An arginine projects from a helix of the AHH domain-containing protein of Sphingomonas lacunae, with leucines and more arginines close by. That helix and the neighbouring loops form the site for a 73-residue minibinder. Every structure and every change in binding described here is computed, and none is measured.

Target sequence: MVRRASRGPDVIAPAKTGYQHHHLLPLALARRAQIAQFLASLGPVGFRLTDRQANCLWLPAEERLAWRTGSALHRGPHPRYTEVVAARVERIRSGGQGLSASQRELLALRRLCRLQRVLAHILSGAGPRLVQLNRRDPLRLFQDYSQLDAAIGALHGVNLPVSADG

Starting binder: MSEELRRLIREAARILGLSEEVAEAVERYLEENGPPDEENRERAAERLIEDARRIDEVDPKVLFLGVARALRR

The two are predicted to dock like this:
């Protein structure tokens, strides 16, 4: 579980009418022992699932509002979303074979931040269609997960694409 | 800022596969906003983590976190 209560009385911004506060990397990931250990190991460098600026997004909980804003609809449990995200976090955790522990940790940080940014982008309405988080496969934007994975995968290996200078 | 901090920034950028432009942007940010107090590495790391929270761009954000990690070892 996370290090402290996720709901302090006055720490969280006021509720937004018709919206729910969504964790991009769901708190439920901490129920998976290997992922929980991995994420806890990143706490000292400031990476936490409870970081509202990095890991939270206000999403509409009403269909009319989601349609009007183009943002993803968030109302109720989203187990398939969580499963897809967990698979990516697990791949990030286990990746970087052949690298030193320091290198693996830094690359994992980058990939986790990239995953958060990609999810925020998709859920804020930048994708090709309106996302409903509680539907069967909300992150499958086309025929597969290739767009999500490409955004993450470009940062997974030591062969970084256009942004690598070396 | 010190040559040690510049080396930490460049080494973290190298490990992360980040461009020289990203490293230069982070150096410029720290010069303009005051580099952290390197005599207290824990406080310096905390300052860099706090700066990272205000950065939306992934690559410079992660570079701040990587340098903070290097300061703490």
């Amino acid at each position: 579980m996370v290090r402290r209560a996720s709901r302090g009385p006055d720490v969280i911004a006021p509720a937004k009418t018709g919206y729910q506060h969504h964790h991009l990397l769901p708190l439920a990931l901490a129920r998976r022992a290997q992922i929980a250990q991995f994420l806890a190991s990143l706490g000292p460098v400031g990476f936490r699932l409870t970081d509202r600026q990095a890991n939270c997004l206000w999403l509409p909980a009403e269909e009319r509002l989601a349609w009007r804003t183009g943002s993803a609809l968030h109302r109720g449990p989203h187990p398939r979303y969580t499963e897809v995200v967990a698979a990516r976090v697990e791949r990030i955790r286990s990746g970087g074979q052949g690298l030193s522990a320091s290198q693996r940790e830094l690359l994992a940080l980058r990939r986790l931040c990239r995953l958060q940014r990609v999810l925020a982008h998709i859920l804020s309405g930048a994708g090709p269609r309106l996302v409903q988080l509680n539907r069967r496969d909300p992150l499958r934007l086309f025929q597969d997960y290739s767009q999500l994975d490409a955004a993450i995968g470009a940062l997974h290996g030591v062969n970084l694409p256009v942004s690598a200078d070396g | 800022m010190s040559e040690e901090l510049r080396r930490l920034i460049r080494e973290a950028a190298r490990i992360l596969g980040l461009s020289e432009e990203v490293a230069e942007a982070v150096e410029r940010y720290l010069e303009e906003n005051g580099p952290p107090d390197e005599e207290n590495r824990e406080r310096a790391a905390e300052r860099l983590i706090e700066d990272a929270r205000r950065i939306d761009e992934v690559d410079p954000k992660v570079l701040f976190l990587g340098v903070a990690r290097a300061l703490r070892r």

Each round makes one mutation in the incumbent, the best binder so far, and compares the two.

## Round 1: V62I

Problem: Val62, in the binder's fourth helix, nestles against the target's Leu109, Arg110 and Cys113. Consider V62I. Does it raise, lower or preserve predicted binding?

Solution: It lowers it sharply, and the model can no longer place the binder reliably. Isoleucine is only one carbon larger, which suggests that this spot has little spare room. The starting design remains the incumbent.

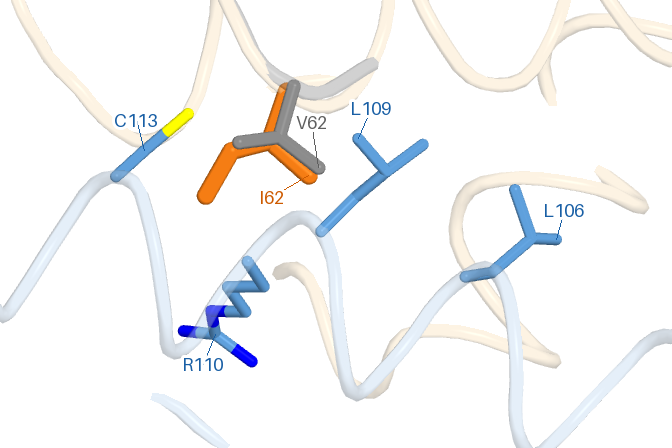
V62I laid onto the earlier pose, with the old side chain gray, the new one orange and target Leu106, Leu109, Arg110 and Cys113 blue. Only one of the repeated predictions is pictured each time, with dashes for its possible hydrogen bonds; a bond that most other predictions lack is treated as absent in the text.

## Round 2: R72E

Problem: Arg72, late in the binder's fourth helix, hydrogen-bonds to the backbone of target Pro44. In predicted binding, is R72E an improvement or a regression over the incumbent?

Solution: Neither; it performs on par and is not adopted. Glu72 finds no lasting partner and the binder shifts. Its Leu65 meets target Leu106, while its Asp56 and Val58 leave target Arg117. The gains may offset the losses.

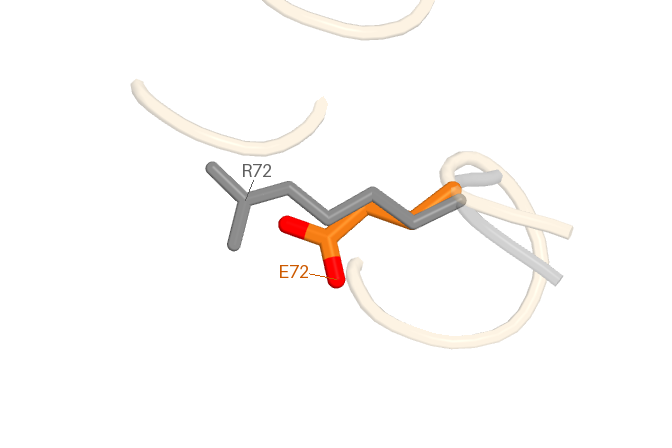
R72E, with the old binder laid onto the new pose and no target residue near enough to draw.

## Round 3: Y29W

Problem: Tyr29, in the binder's second helix, has no consistent contact with the target. What happens to predicted binding when the binder carries Y29W?

Solution: It improves, and Y29W joins the incumbent. Trp29 rests against Val2 near the target's N-terminus, and binder Leu65 gains contact with target Leu109. A ring without tyrosine's polar hydroxyl probably makes a better neighbour for the nonpolar valine.

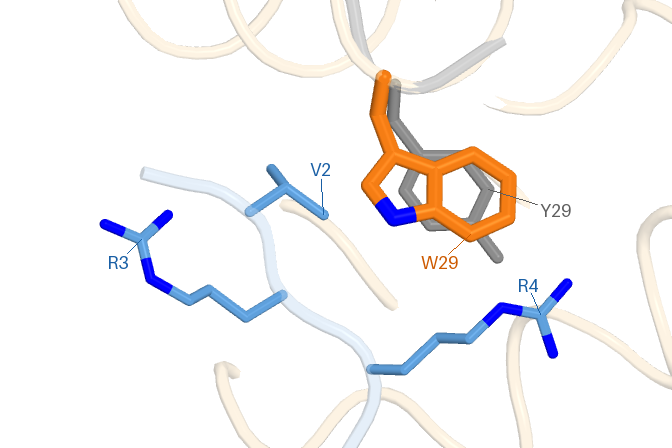
Y29W near target Val2, Arg3 and Arg4, with the old binder laid onto the new pose.

## Round 4: D56L

Problem: Asp56, in the loop before the binder's fourth helix, hydrogen-bonds through its backbone to target Arg117. Is D56L worth synthesizing if the goal is tighter binding?

Solution: No, it is predicted to bind far worse and is dropped. No dependable arrangement of the complex emerges. Leucine keeps the backbone atoms but removes a negative charge near an arginine, and it may also reshape the loop.

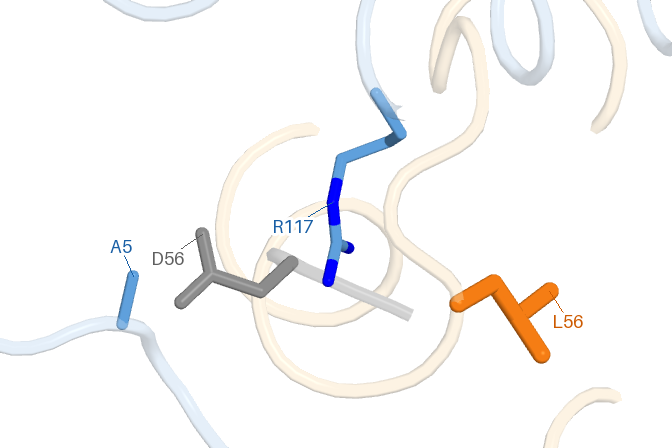
D56L laid onto the earlier pose, near target Ala5 and Arg117.

## Round 5: W29F

Problem: The binder's Trp29 lies against target Val2. Consider W29F. Does it raise, lower or preserve predicted binding?

Solution: It raises it, so Phe29 is carried forward. The new ring touches both Val2 and Arg4 of the target. Binder Leu16 also settles against target Arg110, and binder Asp56 against target Ala5. A compact, wholly nonpolar ring seems to fit this end of the target best.

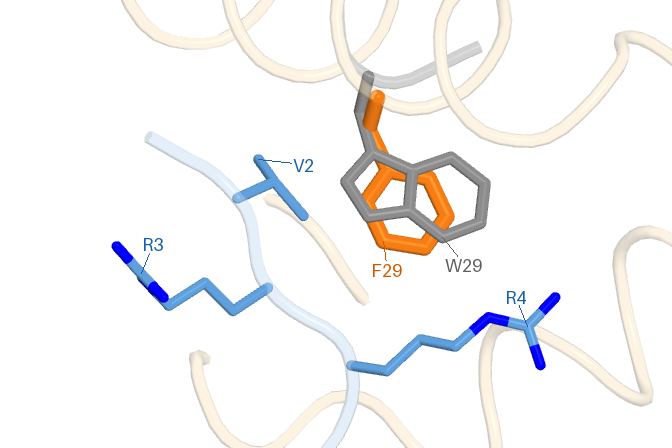
W29F beside target Val2, Arg3 and Arg4.

## Round 6: L18E

Problem: Leu18, in the loop after the binder's first helix, only grazes target Arg110. In predicted binding, is L18E an improvement or a regression?

Solution: An improvement, and it enters the incumbent. Glu18 forms a salt bridge with Arg110, whose side chain loses its packing with binder Leu16. Binder Asp59 switches its salt bridge from Arg110 to target Arg114, and binder Arg73 hydrogen-bonds to target Ser102. A polar residue probably suits this charged spot better than an underused leucine.

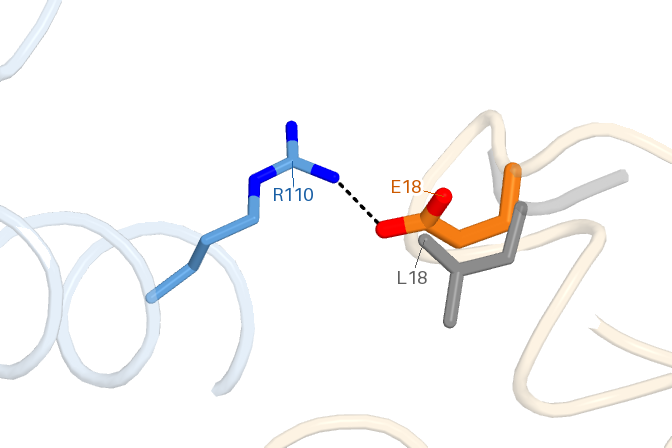
L18E beside target Arg110.

## Round 7: R54E

Problem: Arg54, in the binder's third helix, sits near the like-charged target Arg4 and shares a backbone hydrogen bond with target Ala5. What happens to predicted binding with R54E?

Solution: It deteriorates greatly, so Arg54 stays. Glu54 keeps the backbone bond and even forms a salt bridge with Arg4. However, binder Arg69 loses its hydrogen bond to target Ser102 and its contact with Leu106. The local attraction may come at the cost of a better fit elsewhere.

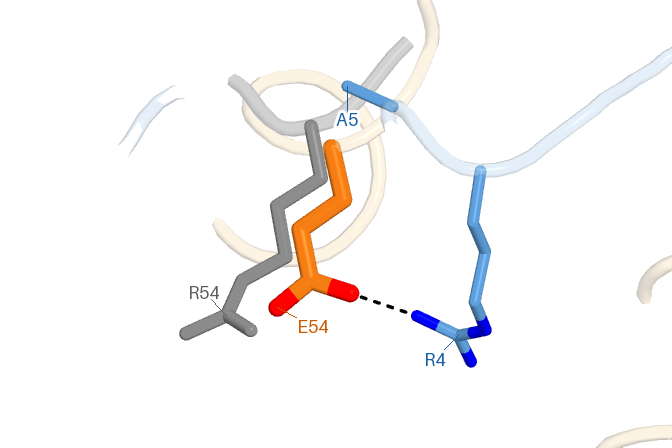
R54E beside target Arg4 and Ala5.

## Round 8: E18N

Problem: The binder's Glu18 pairs with the positive charge of target Arg110. Is E18N worth synthesizing for tighter binding?

Solution: Probably not; predicted binding looks unchanged, and Glu18 is retained. Asn18 merely brushes Arg110, so the salt bridge appears dispensable. The earlier gain may owe more to exchanging leucine for something polar than to adding a charge.

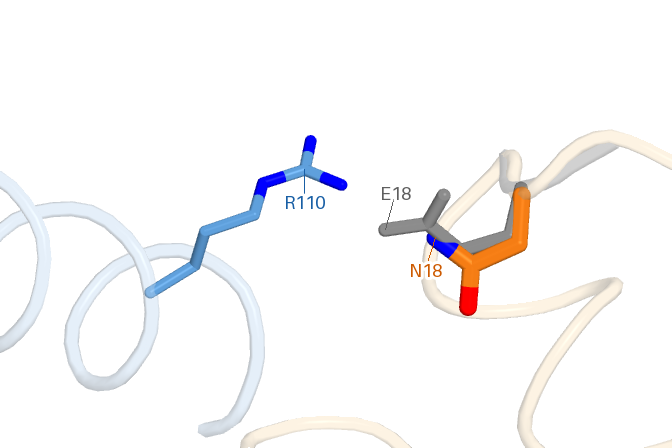
E18N beside target Arg110, with the old binder laid onto the new pose.

## Round 9: I49L

Problem: Ile49, in the binder's third helix, makes a nonpolar contact with Val45 in a target loop. Consider I49L. Does it raise, lower or preserve predicted binding?

Solution: It lowers it greatly, leaving the binder's placement uncertain, and Ile49 stays. The two side chains have the same atoms but branch at different points, so shape probably matters here, either against Val45 or within the binder.

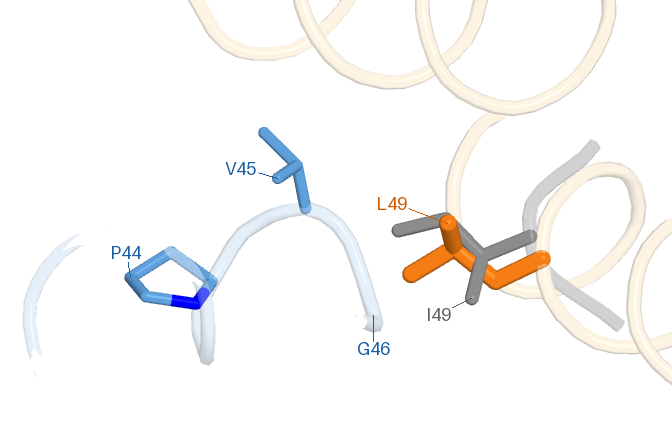
I49L beside target Pro44, Val45 and Gly46.

## Round 10: R72A

Problem: The binder's Arg72 still hydrogen-bonds to the backbone of target Pro44. In predicted binding, is R72A an improvement or a regression?

Solution: A large regression, with no trustworthy model of the complex, so it is rejected. The lost hydrogen bond alone cannot explain this, because glutamate was tolerated without it in an earlier incumbent. A longer, charged side chain of either sign may be what matters.

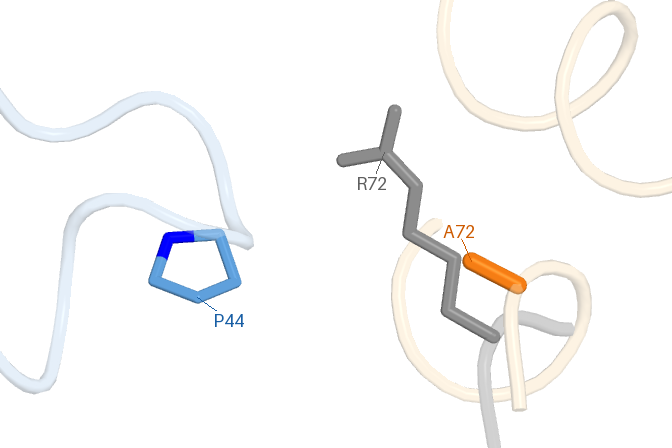
R72A laid onto the earlier pose, near target Pro44.

## Round 11: E11M

Problem: Glu11, in the binder's first helix, makes no persistent contact with the target. What happens to predicted binding with E11M?

Solution: It deteriorates severely, and Glu11 is kept. Met11 finds no steady partner either, and binder Arg73 loses its hydrogen bond to target Ser102. These contacts do not account for so large a drop.

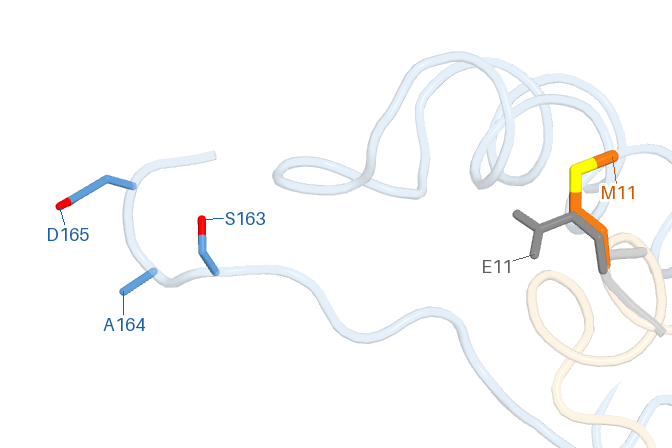
E11M near target Ser163, Ala164 and Asp165.

## Round 12: R69E

Problem: Arg69, in the binder's fourth helix, lies against the target's Val45 and Leu106, hydrogen-bonds to Ser102 and forms a salt bridge with Glu105. Is R69E worth synthesizing for tighter binding?

Solution: No, it is expected to bind far worse and is discarded. The model finds no convincing way to dock it. Glutamate would face the like charge of Glu105, and it probably lacks the reach to replace arginine's other contacts.

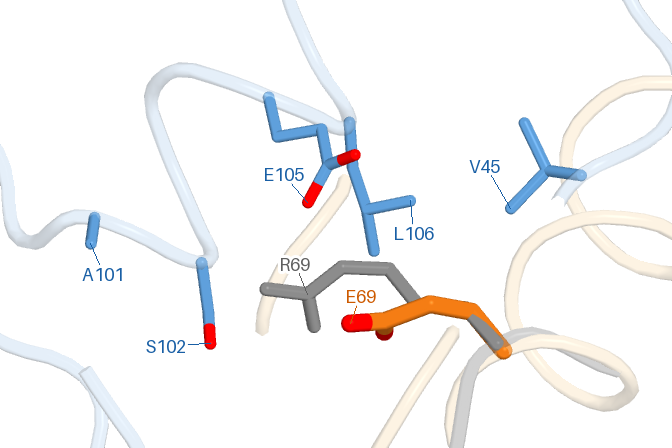
R69E laid onto the earlier pose, near target Val45, Ser102, Glu105 and Leu106.

## Round 13: V62F

Problem: The binder's Val62 remains tucked among target Leu109, Arg110 and Cys113. Consider V62F. Does it raise, lower or preserve predicted binding?

Solution: It lowers it drastically, and the bound arrangement becomes unreliable. Val62 stays. With isoleucine and phenylalanine both faring badly, the likely reason is that anything bulkier than valine pushes the two helices apart.

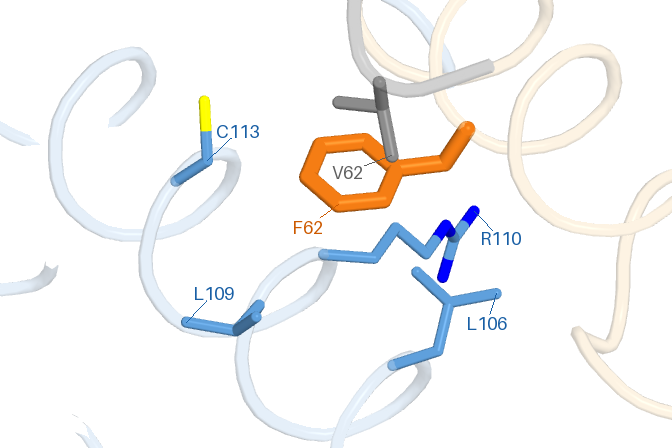
V62F among target Leu106, Leu109, Arg110 and Cys113.

## Round 14: K61Y

Problem: Lys61, early in the binder's fourth helix, leans on target Cys113. In predicted binding, is K61Y an improvement or a regression?

Solution: A major regression, so Lys61 is retained. The binder has no well-defined position on the target. A rigid ring may not fit where a flexible lysine does, and the lost positive charge could also matter.

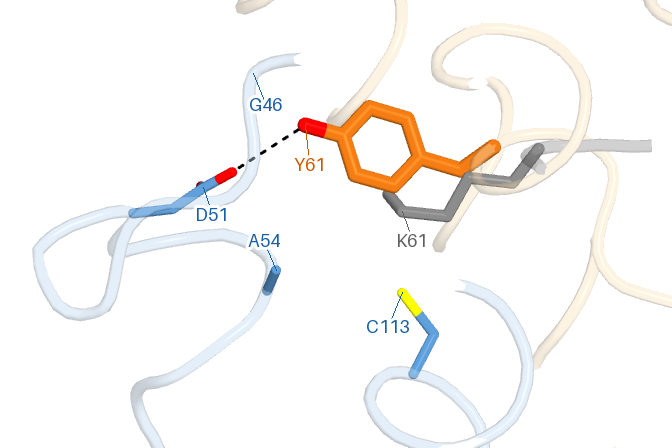
K61Y near target Gly46, Asp51, Ala54 and Cys113.

## Round 15: R14I

Problem: Arg14, in the binder's first helix, has only a glancing contact with Ser163 near the target's C-terminus. What happens to predicted binding with R14I?

Solution: It deteriorates, and the incumbent stands. Ile14 makes no regular contact with the target. Losing so faint a contact explains little, though isoleucine may be less suited than arginine to a helix surface.

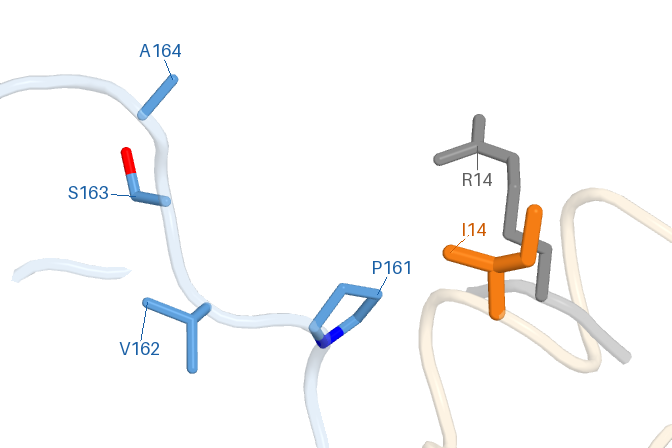
R14I near target Pro161, Val162, Ser163 and Ala164.

## Round 16: I15A

Problem: Ile15, in the binder's first helix, covers target Ser102, Gln103 and Leu106. Is I15A worth synthesizing for tighter binding?

Solution: No, it is predicted to bind worse and is set aside. Ala15 only skims the target's Gln103, Leu106 and Leu107. Binder Leu16 gains contact with Leu107, but binder Arg69 loses Leu106. Alanine is probably too small to cover this patch.

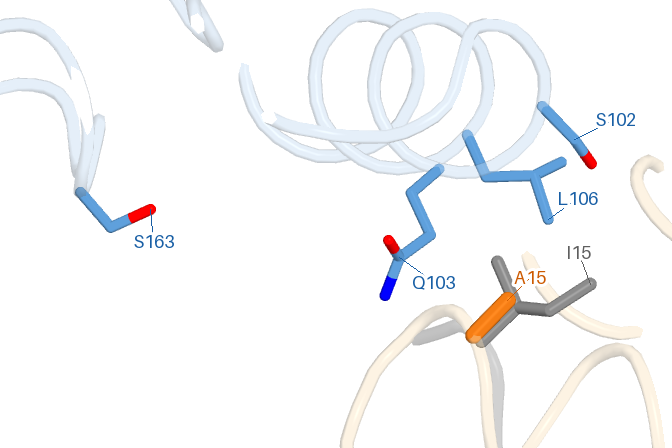
I15A near target Ser102, Gln103, Leu106 and Ser163.

## Round 17: R53E

Problem: Arg53, in the binder's third helix, lies near the like-charged target Arg48 and forms a salt bridge with target Asp51. Consider R53E. Does it raise, lower or preserve predicted binding?

Solution: It lowers it steeply, so Arg53 stays. Glu53 sits close to Asp51, turning an attraction into a repulsion. The pairing with Asp51 seems to count for more than the nearness of Arg48.

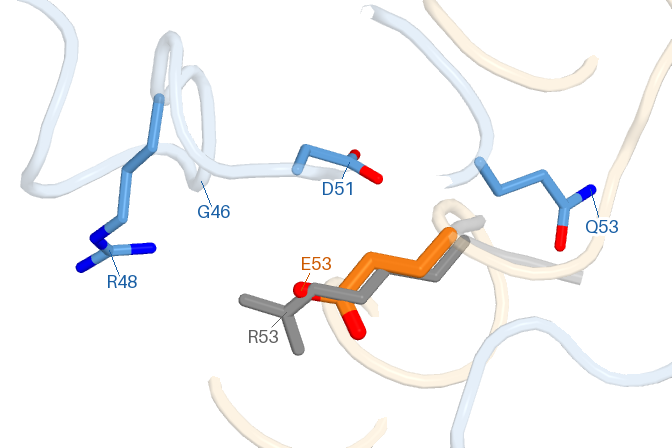
R53E near target Gly46, Arg48, Asp51 and Gln53.

## Round 18: L16V

Problem: Leu16, in the binder's first helix, touches target Leu106 and hydrogen-bonds through its backbone to target Arg110. In predicted binding, is L16V an improvement or a regression?

Solution: A regression, and Leu16 is kept. Val16 preserves both contacts and adds target Leu107, but binder Val62 loses target Cys113 and binder Arg73 loses its bond to target Ser102. The shorter side chain may alter how the binder's helices sit together.

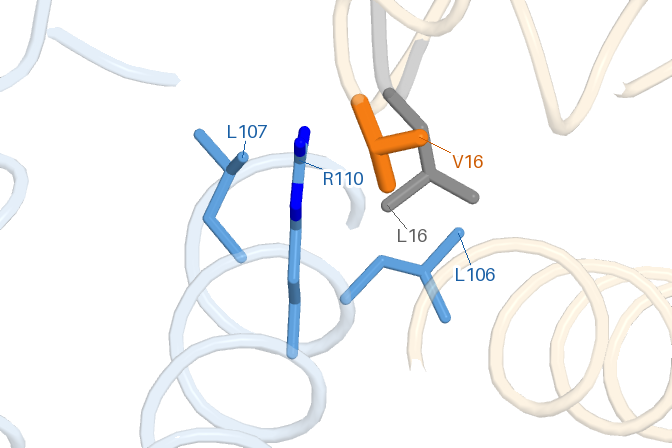
L16V beside target Leu106, Leu107 and Arg110.

## What the predictions favor

The best design is the incumbent from round 6, carrying L18E+Y29F. It is predicted to bind far better than the starting binder, with a confidently modelled interface.

Final binder: MSEELRRLIREAARILGESEEVAEAVERFLEENGPPDEENRERAAERLIEDARRIDEVDPKVLFLGVARALRR

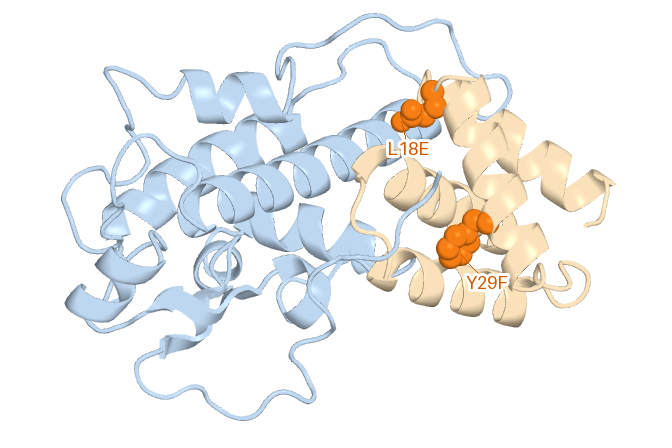
The final complex, with the target pale blue, the binder pale orange and the side chains that differ from the start as orange spheres.

The predictions favor closely fitted nonpolar residues along the target helix that bears Leu106, Leu109 and Cys113. On the binder, this means Ile15 and Leu16 against Leu106, and a small Val62 between Leu109 and Cys113, with a flexible Lys61 alongside. Beyond that helix, binder Ile49 suits target Val45, and phenylalanine is the best ring tried at position 29, against target Val2.

Among the charged positions, the models favor binder Arg69 facing target Glu105, Arg53 facing Asp51, and Asp56 facing Arg117. Binder position 18, beside target Arg110, does about equally well with glutamate or asparagine, while position 72 accepts arginine or glutamate but not alanine.

The changes to avoid, by these predictions, are added bulk at binder positions 61 and 62, smaller residues at 15 and 16, leucine at 49 or 56, and the nonpolar replacements tried at 11 and 14. Glutamate is also disfavored at 53, 54 and 69, even where, as at 54, it forms a new salt bridge.